The target was a regulatory ArsR family protein from Halanaerobium.

Target sequence: MKKLLNFLKCIADENRLKILKLLLDSQFCVCQLQELLDKSQSSVSQHLSYFKQLNLLNEDKSGKLIYYSIDRSVYDSFLANLISLKASSLSELELEDLENKINNLDTAAEIRTENKERGCC

Starting nanobody, numbered sequentially along the chain: EVQLVESGGGLVQPGGSLRLSCTTSTSIEIFYKMGWYRQAPGKQRELVASILVSGNTKYADSMKGRFTISRDNARNTVFLEMNNLTTEDTAVYYCNAKLTDFSGGEEDYWGQGTQVTVSS

The predicted pose of the binder on its target:
């Protein structure tokens, strides 16, 4: 869950969503991203750091420049995780505390309705 | 529990064609990458083709133009269409599916393999 959440936080920014789209389609260096987004080097570099922390970037050195693109296998792993939320059990999502709480709801409701029809809630 | 079942292997003459299928017990969309590998006797297992959940494909250089990988999400199936087969394509072909769990751990699933034999 935490890695998927960090990916979602990364792309939940207009500039980073633009960067994601650009780097899915092609490769760019920082100076090109500065020009395309009309942003400072420090702003672009900060945005790229979020992608780097997620291992989302391929780096291709050409002369003195580094060209960035999206690592498609890593990107697709986040897509697959998002798609699989419906199919995954709470245990597989590392949400066993919720699974235990769900399993206890029926038991608690049955015990608490010992002499009342209104039961839980 | 994930299970991969290959089918479509068999005996074919040189120049012939085969279509391999790999059907999963789950949605194939949970795997970020699926693919076909092959292993000839006395050789190491090698990548033939792979396909990402996004649809992007990759082929080993020797397979380009002859083999096509595709996916059908509705049938939970990945296909390998093999054309212009030669005796060098004789091998056991394995389906592979790759999953990253939500903690970042990698998991690989393999089918039992299907024999492809190209001979006159």
């Amino acid at each position: 869950m935490k890695k998927l959440l960090n990916f979602l936080k990364c792309i939940a920014d207009e500039n980073r969503l633009k960067i994601l789209k650009l780097l899915l389609d092609s490769q760019f260096c920082v100076c090109q991203l500065q020009e395309l987004l009309d942003k400072s080097q420090s702003s672009v570099s900060q945005h790229l750091s979020y992608f780097k922390q997620l291992n989302l970037l391929n780096e291709d050195k050409s002369g003195k420049l580094i060209y960035y693109s999206i690592d498609r296998s890593v990107y697709d792993s986040f897509l697959a995780n998002l798609i699989s939320l419906k199919a995954s059990s709470l245990s597989e999502l590392e949400l066993e505390d919720l699974e235990n709480k769900i399993n206890n709801l029926d038991t608690a409701a049955e015990i608490r309705t010992e002499n009342k029809e209104r039961g839980c809630c | 529990e994930v299970q991969l079942v290959e089918s479509g292997g068999g005996l074919v003459q040189p120049g012939g064609s085969l279509r391999l299928s790999c059907t999963t017990s789950t949605s194939i969309e949970i795997f970020y990458k699926m693919g076909w590998y092959r292993q000839a006797p006395g050789k190491q297992r090698e990548l033939v083709a792979s396909i990402l959940v996004s649809g992007n494909t990759k082929y080993a250089d020797s397979m380009k133009g002859r083999f096509t990988i595709s996916r059908d999400n509705a049938r939970n199936t990945v296909f390998l269409e093999m054309n212009n087969l030669t005796t060098e394509d004789t091998a056991v072909y394995y389906c592979n599916a790759k999953l990253t769990d939500f903690s970042g751990g990698e998991e690989d699933y393999w089918g039992q393999g299907t024999q492809v034999t190209v001979s006159s």

All structures were computed, and each binding change reflects a prediction model's assessment of the interface rather than a measurement.

## Variant 1: V53Y

In the V53Y variant, the predicted interaction with the target was weakened. Neither the starting design nor this version with a bulkier CDR2 residue could be placed reliably on the target, so no contacts explained the loss. The starting design remained the baseline.

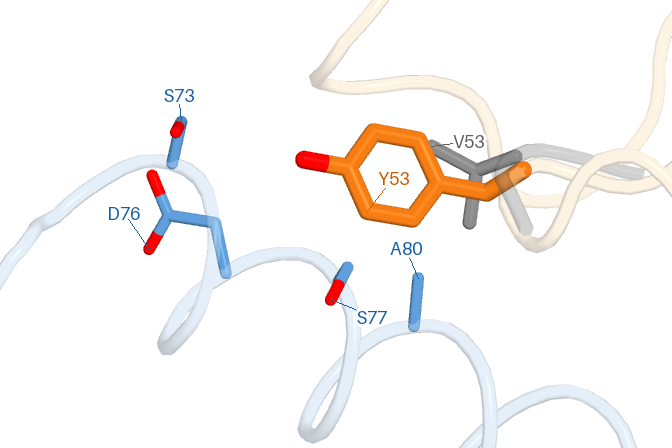
V53Y in overlay, with the old side chain gray, the new one orange, and target Ser73, Asp76, Ser77 and Ala80 blue. The close-ups each come from a single predicted structure, whose polar contacts are dashed; some don't hold up in repeat predictions, and the text doesn't count them.

## Variant 2: E29L, Y32P, T100V, E107L

This variant was a weaker predicted binder than the baseline. Making these CDR1 and CDR3 positions nonpolar left the binding mode unresolved.

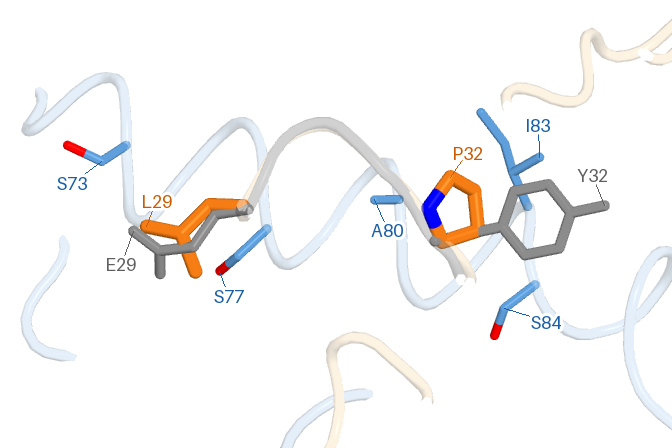
Y32P and E29L in overlay, near target Ser73, Ser77, Ala80, Ile83 and Ser84.

## Variant 3: L52F, V53I, S54R

With these swaps, computed binding diminished. All three enlarged CDR2 side chains, but again no dependable pose emerged to interpret.

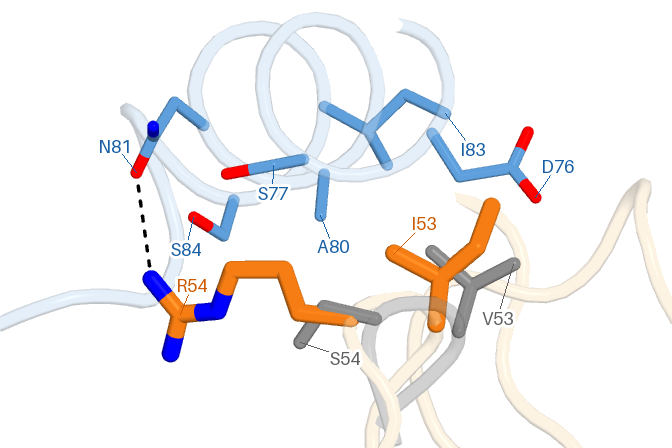
S54R and V53I in overlay, near target Asp76, Ser77, Ala80 and Asn81.

## Variant 4: L99R

In the L99R variant, the modelled interaction was strengthened. The nanobody now had a defined pose, although its new Arg99 in CDR3 made no consistent target contact that could explain the gain. L99R entered the baseline.

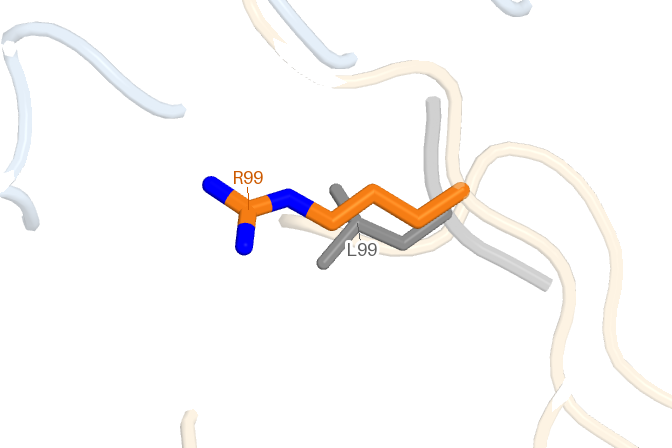
L99R, with no target residue near enough to draw.

## Variant 5: Y32W, K33R, L52I, F102Q

This variant was predicted to bind far more weakly than the baseline, and its pose became uncertain. In the baseline, CDR3 Phe102 had rested against target Met1, Asn81, Leu85 and Leu93, a largely nonpolar site probably ill suited to glutamine. Binder Tyr32 had covered target Ser73, Asp76 and Ser77, with binder Lys33 and Leu52 along the same helix, so any of the swaps could have contributed.

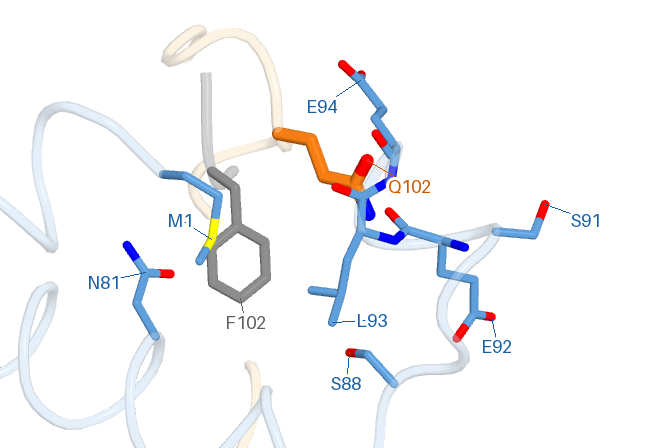
F102Q on the earlier pose, near target Met1, Asn81, Leu93 and Glu94.

## Variant 6: G104D

With G104D, predicted binding diminished. CDR3 Gly104 had only grazed target Lys3. An aspartate might have been expected to suit that lysine, but the variant had no reliable pose, and the contacts left the loss unexplained.

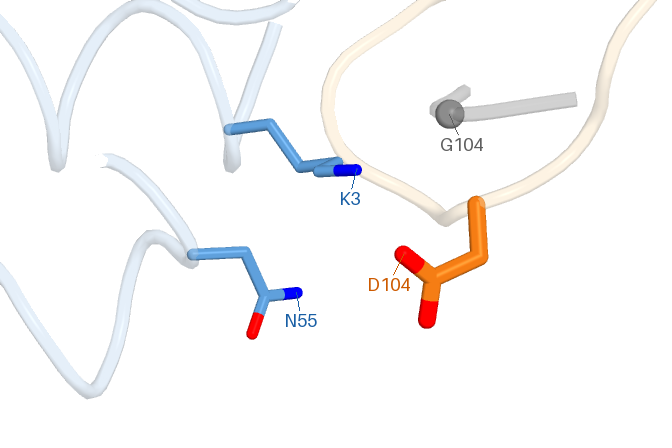
G104D on the earlier pose, near target Lys3 and Asn55.

## Variant 7: L52F, N56K, T100S, S103K

Here the computed interaction was weakened, and the placement became doubtful. In CDR2, Leu52 had lain against target Arg72 and Asp76, and Asn56 had brushed the same arginine, which a lysine might repel. Binder Thr100 and Ser103 had made only marginal contacts. No swap was isolated as the cause.

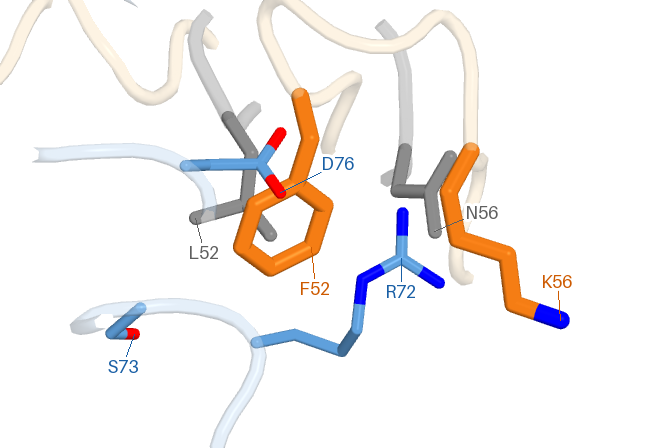
L52F and N56K beside target Arg72, Ser73 and Asp76.

## Variant 8: T100V

The T100V variant was about level with the baseline in predicted binding. CDR3 Thr100 had skimmed target Ser77 and Asn81, whereas the similarly sized valine settled against Ser77. Binder Phe102 meanwhile lost its packing with target Met1, perhaps offsetting that gain. The swap was not kept.

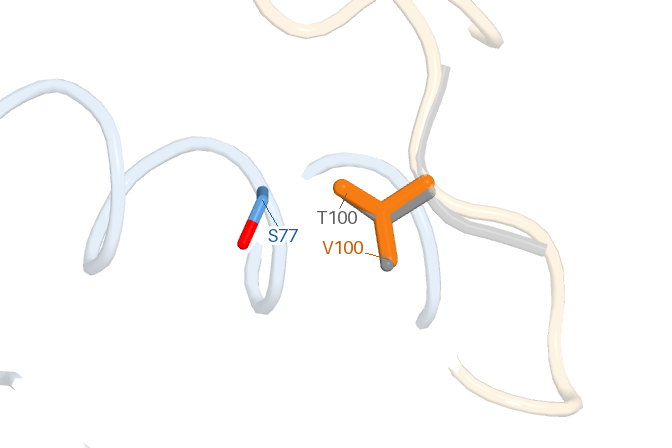
T100V beside target Ser77.

## Variant 9: I30L, N56D, S103N, G104D

With these swaps, modelled binding was enhanced, and all four joined the baseline. In CDR2, Asp56 turned a faint contact with target Arg72 into a salt bridge. In CDR3, Asp104 packed against target Lys3, while Asn103 stayed peripheral. CDR1 Leu30 touched target Ser84 more lightly than isoleucine had.

Elsewhere, binder Leu52 and Val53 gained packing with target Ser73 and Leu79, respectively, and binder Arg99 hydrogen-bonded to the backbone of target Glu92. The salt bridge was a plausible but unisolated contributor. G104D had been unfavorable alone, so either its effect depended on context or the other swaps outweighed it.

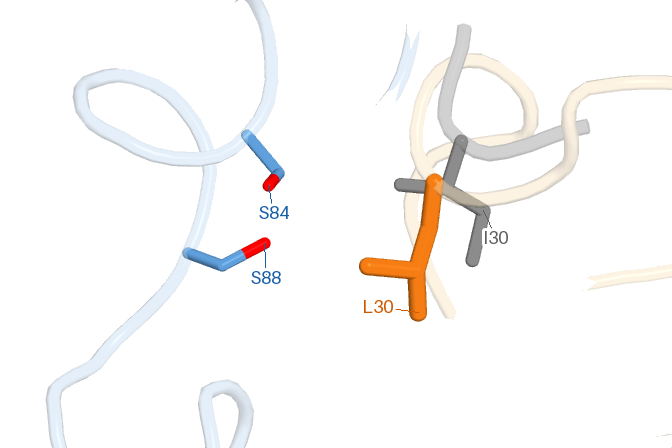
I30L beside target Ser84 and Ser88.

## Variant 10: T26N, Y32T, F102N, E107K

In this variant, the predicted interaction was greatly weakened, leaving no trustworthy pose. Small polar residues replaced binder Tyr32 and Phe102, the latter of which had by now also reached target Leu95. Losing both rings probably outweighed any benefit of reversing binder Glu107's charge near target Glu94. Binder Thr26 had scarcely met target Glu92.

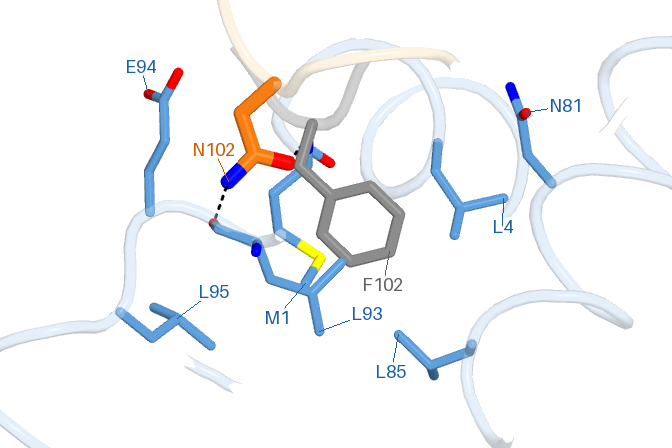
F102N among target Met1, Asn81, Leu85, Leu93 and Leu95.

## Variant 11: E29N, D56Y, D101S, D104G

This variant was a weaker predicted binder than the baseline. Binder Tyr56 still lay against target Arg72 but could not form the salt bridge, and binder Gly104 kept little contact with target Lys3. Binder Phe102 also lost target Leu95. These losses apparently exceeded any gain from removing binder Asp101's charge beside target Glu94, or from a new hydrogen bond between that glutamate and binder Asn103. Binder Asn29 preserved the packing with target Ile83.

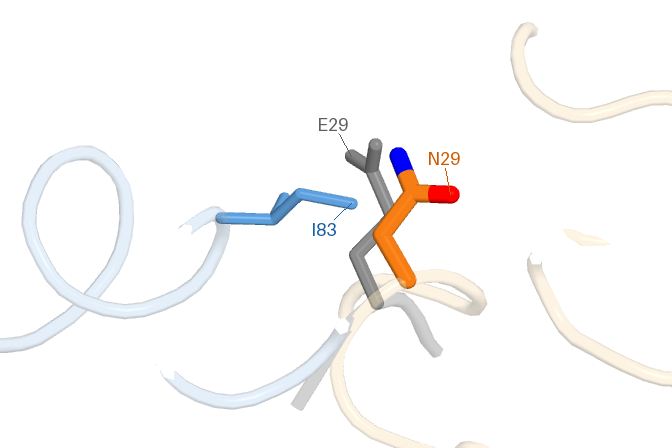
E29N beside target Ile83.

## Variant 12: T26S, Y32Q, D101Y, E107K

With these swaps, computed binding diminished sharply, and the pose was no longer dependable. Two CDR3 acids near target Glu94 were removed, but so was the Tyr32 ring that CDR1 had laid across target Ser73, Asp76 and Ser77. A flexible glutamine may have covered that surface poorly, although the bulk of binder Tyr101 could also have mattered.

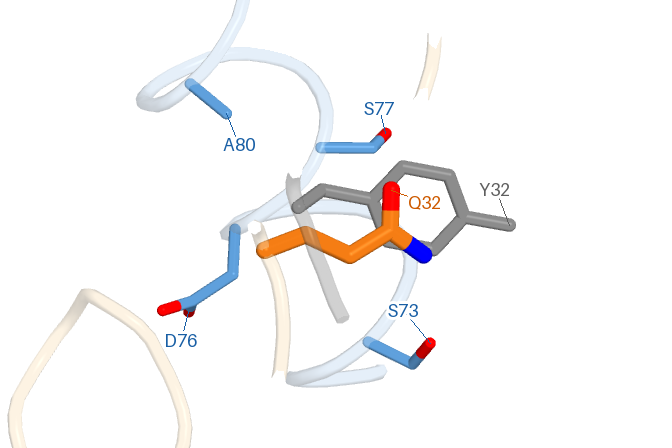
Y32Q beside target Ser73, Asp76, Ser77 and Ala80.

## Variant 13: L30V, S54L, R99S

Here the modelled interaction was much weakened, with no clear placement. CDR2 Ser54 had hydrogen-bonded to target Asp76 through both backbone and side chain, and leucine lacks the hydroxyl. CDR3 Arg99 had formed a salt bridge with target Glu94, which serine cannot make. Either loss seemed a likelier cause than shortening the loosely engaged binder Leu30.

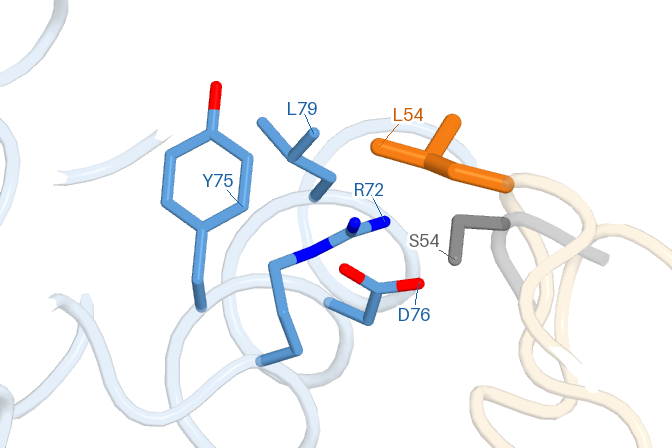
S54L beside target Arg72, Tyr75, Asp76 and Leu79.

## Variant 14: S27G, E29N, D101N

This variant was a stronger predicted binder and became the baseline. CDR3 Asn101 kept aspartate's packing against target Glu94 without its negative charge, plausibly easing repulsion. Binder Asp104 gained packing with target Lys2 and a backbone hydrogen bond to target Lys3. In CDR1, Asn29 stayed against target Ile83, and position 27 still made no lasting contact.

Variant 11 had also neutralized binder positions 29 and 101, but had given up Asp56 and Asp104, which may explain the different outcomes.

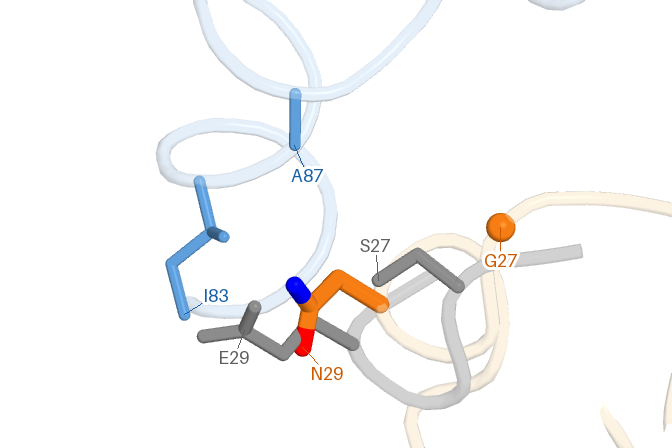
E29N and S27G near target Ile83 and Ala87.

## Variant 15: S54Y, F102K, E107N

With these swaps, predicted binding fell steeply, and the pose became unreliable. Binder Ser54's compact hydrogen bonding to target Asp76 was probably hard for tyrosine to reproduce, and F102K put a charge where a ring had met target leucines. Neutralizing binder Glu107 near target Glu94 did not compensate.

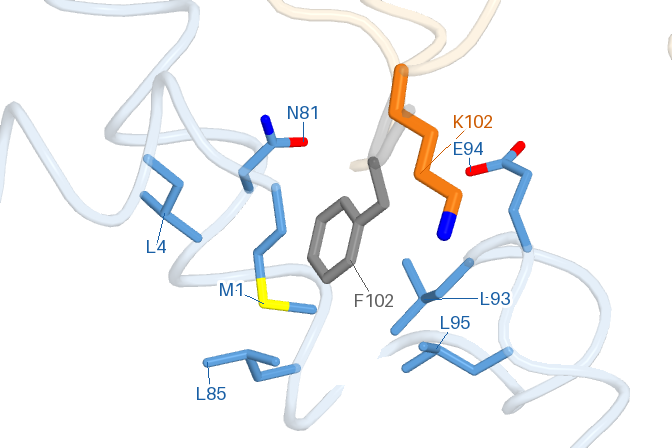
F102K on the earlier pose, among target Met1, Leu85, Leu93 and Leu95.

## Variant 16: G27D, N29R, L52F, D56S

In this variant, the computed interaction was greatly weakened. Binder Arg29 and Phe52 kept their predecessors' partners, and binder Asp27 just reached target Ala87 and Ser88. Binder Ser56, however, lost the salt bridge to target Arg72. A hydrogen bond from binder Lys33 to target Ser73 also disappeared, as did one from the binder's Asp104 backbone to target Lys3. Together these suggested that packing could not replace the polar contacts.

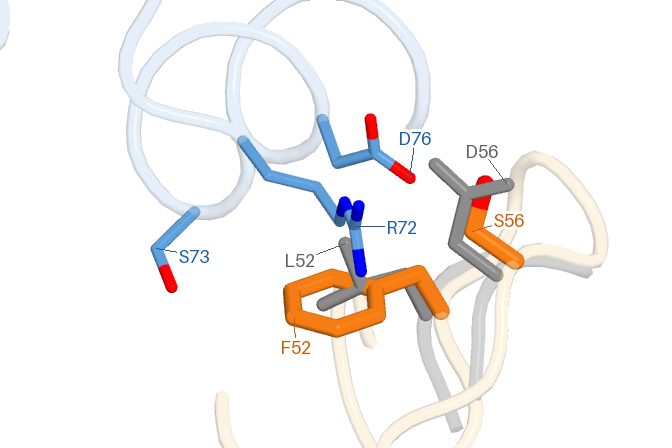
L52F and D56S beside target Arg72, Ser73 and Asp76.

## Variant 17: G27T, K33Y, F102N

This variant was a far weaker predicted binder than the baseline. Binder Asn102 retained the backbone hydrogen bonds to target Met1 and Glu94 but lost target Asn81, Leu85, Leu93 and Leu95, suggesting that the phenyl ring itself mattered. Binder Tyr33 lacked lysine's hydrogen bond to target Ser73, and binder Arg99 let go of target Glu92 and Glu94, so the cause may have been shared. New packing of binder Thr27 against target Ser88 did not make up the difference.

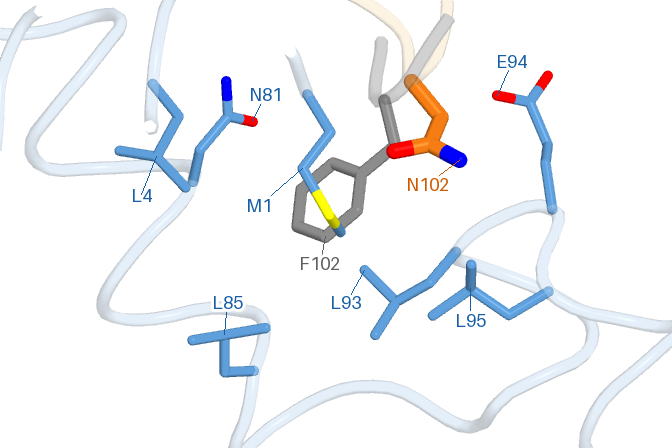
F102N among target Met1, Asn81, Leu85, Leu93, Glu94 and Leu95.

## The resulting design

Variant 14 was the best overall, with far better predicted binding than the start and a confidently modelled interface. It carried S27G, E29N, I30L, N56D, L99R, D101N, S103N and G104D.

Final sequence: EVQLVESGGGLVQPGGSLRLSCTTSTGINLFYKMGWYRQAPGKQRELVASILVSGDTKYADSMKGRFTISRDNARNTVFLEMNNLTTEDTAVYYCNAKRTNFNDGEEDYWGQGTQVTVSS

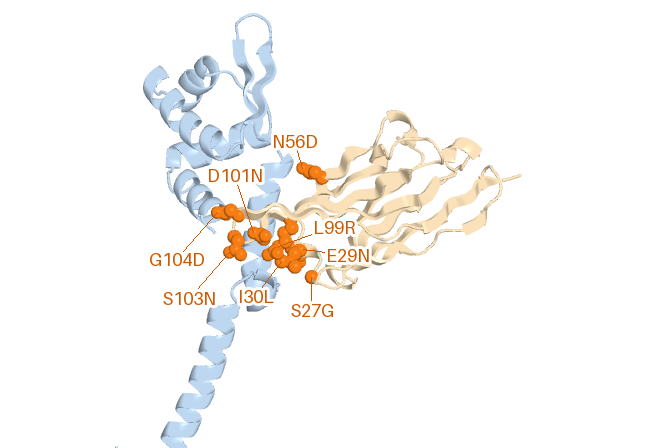
The whole final complex, with the target pale blue, the binder pale orange and side chains that differ from the start as orange spheres.

## What the predictions favored

Along the target helix running from Arg72, the predictions favored a binder with an acid at 56 for that arginine, a small hydrogen-bonding residue at 54 for target Asp76, and tyrosine at 32 across the helix surface. Binder Leu52 and Val53 added aliphatic packing, and binder Lys33 a hydrogen bond.

In CDR3, they favored phenylalanine at 102, among the target's Met1 and leucines, and arginine at 99, the only swap that helped alone. Neutral binder Asn101 suited target Glu94, while binder Asp104 and Glu106 met the target's lysine-bearing N-terminus.

The predictions disfavored polar or charged side chains at binder position 102, bulky ones at 54, replacing Tyr32 or Leu52, and giving up the charge at 56 or 99. These cautions all came from combined swaps, so each position's share remained an inference.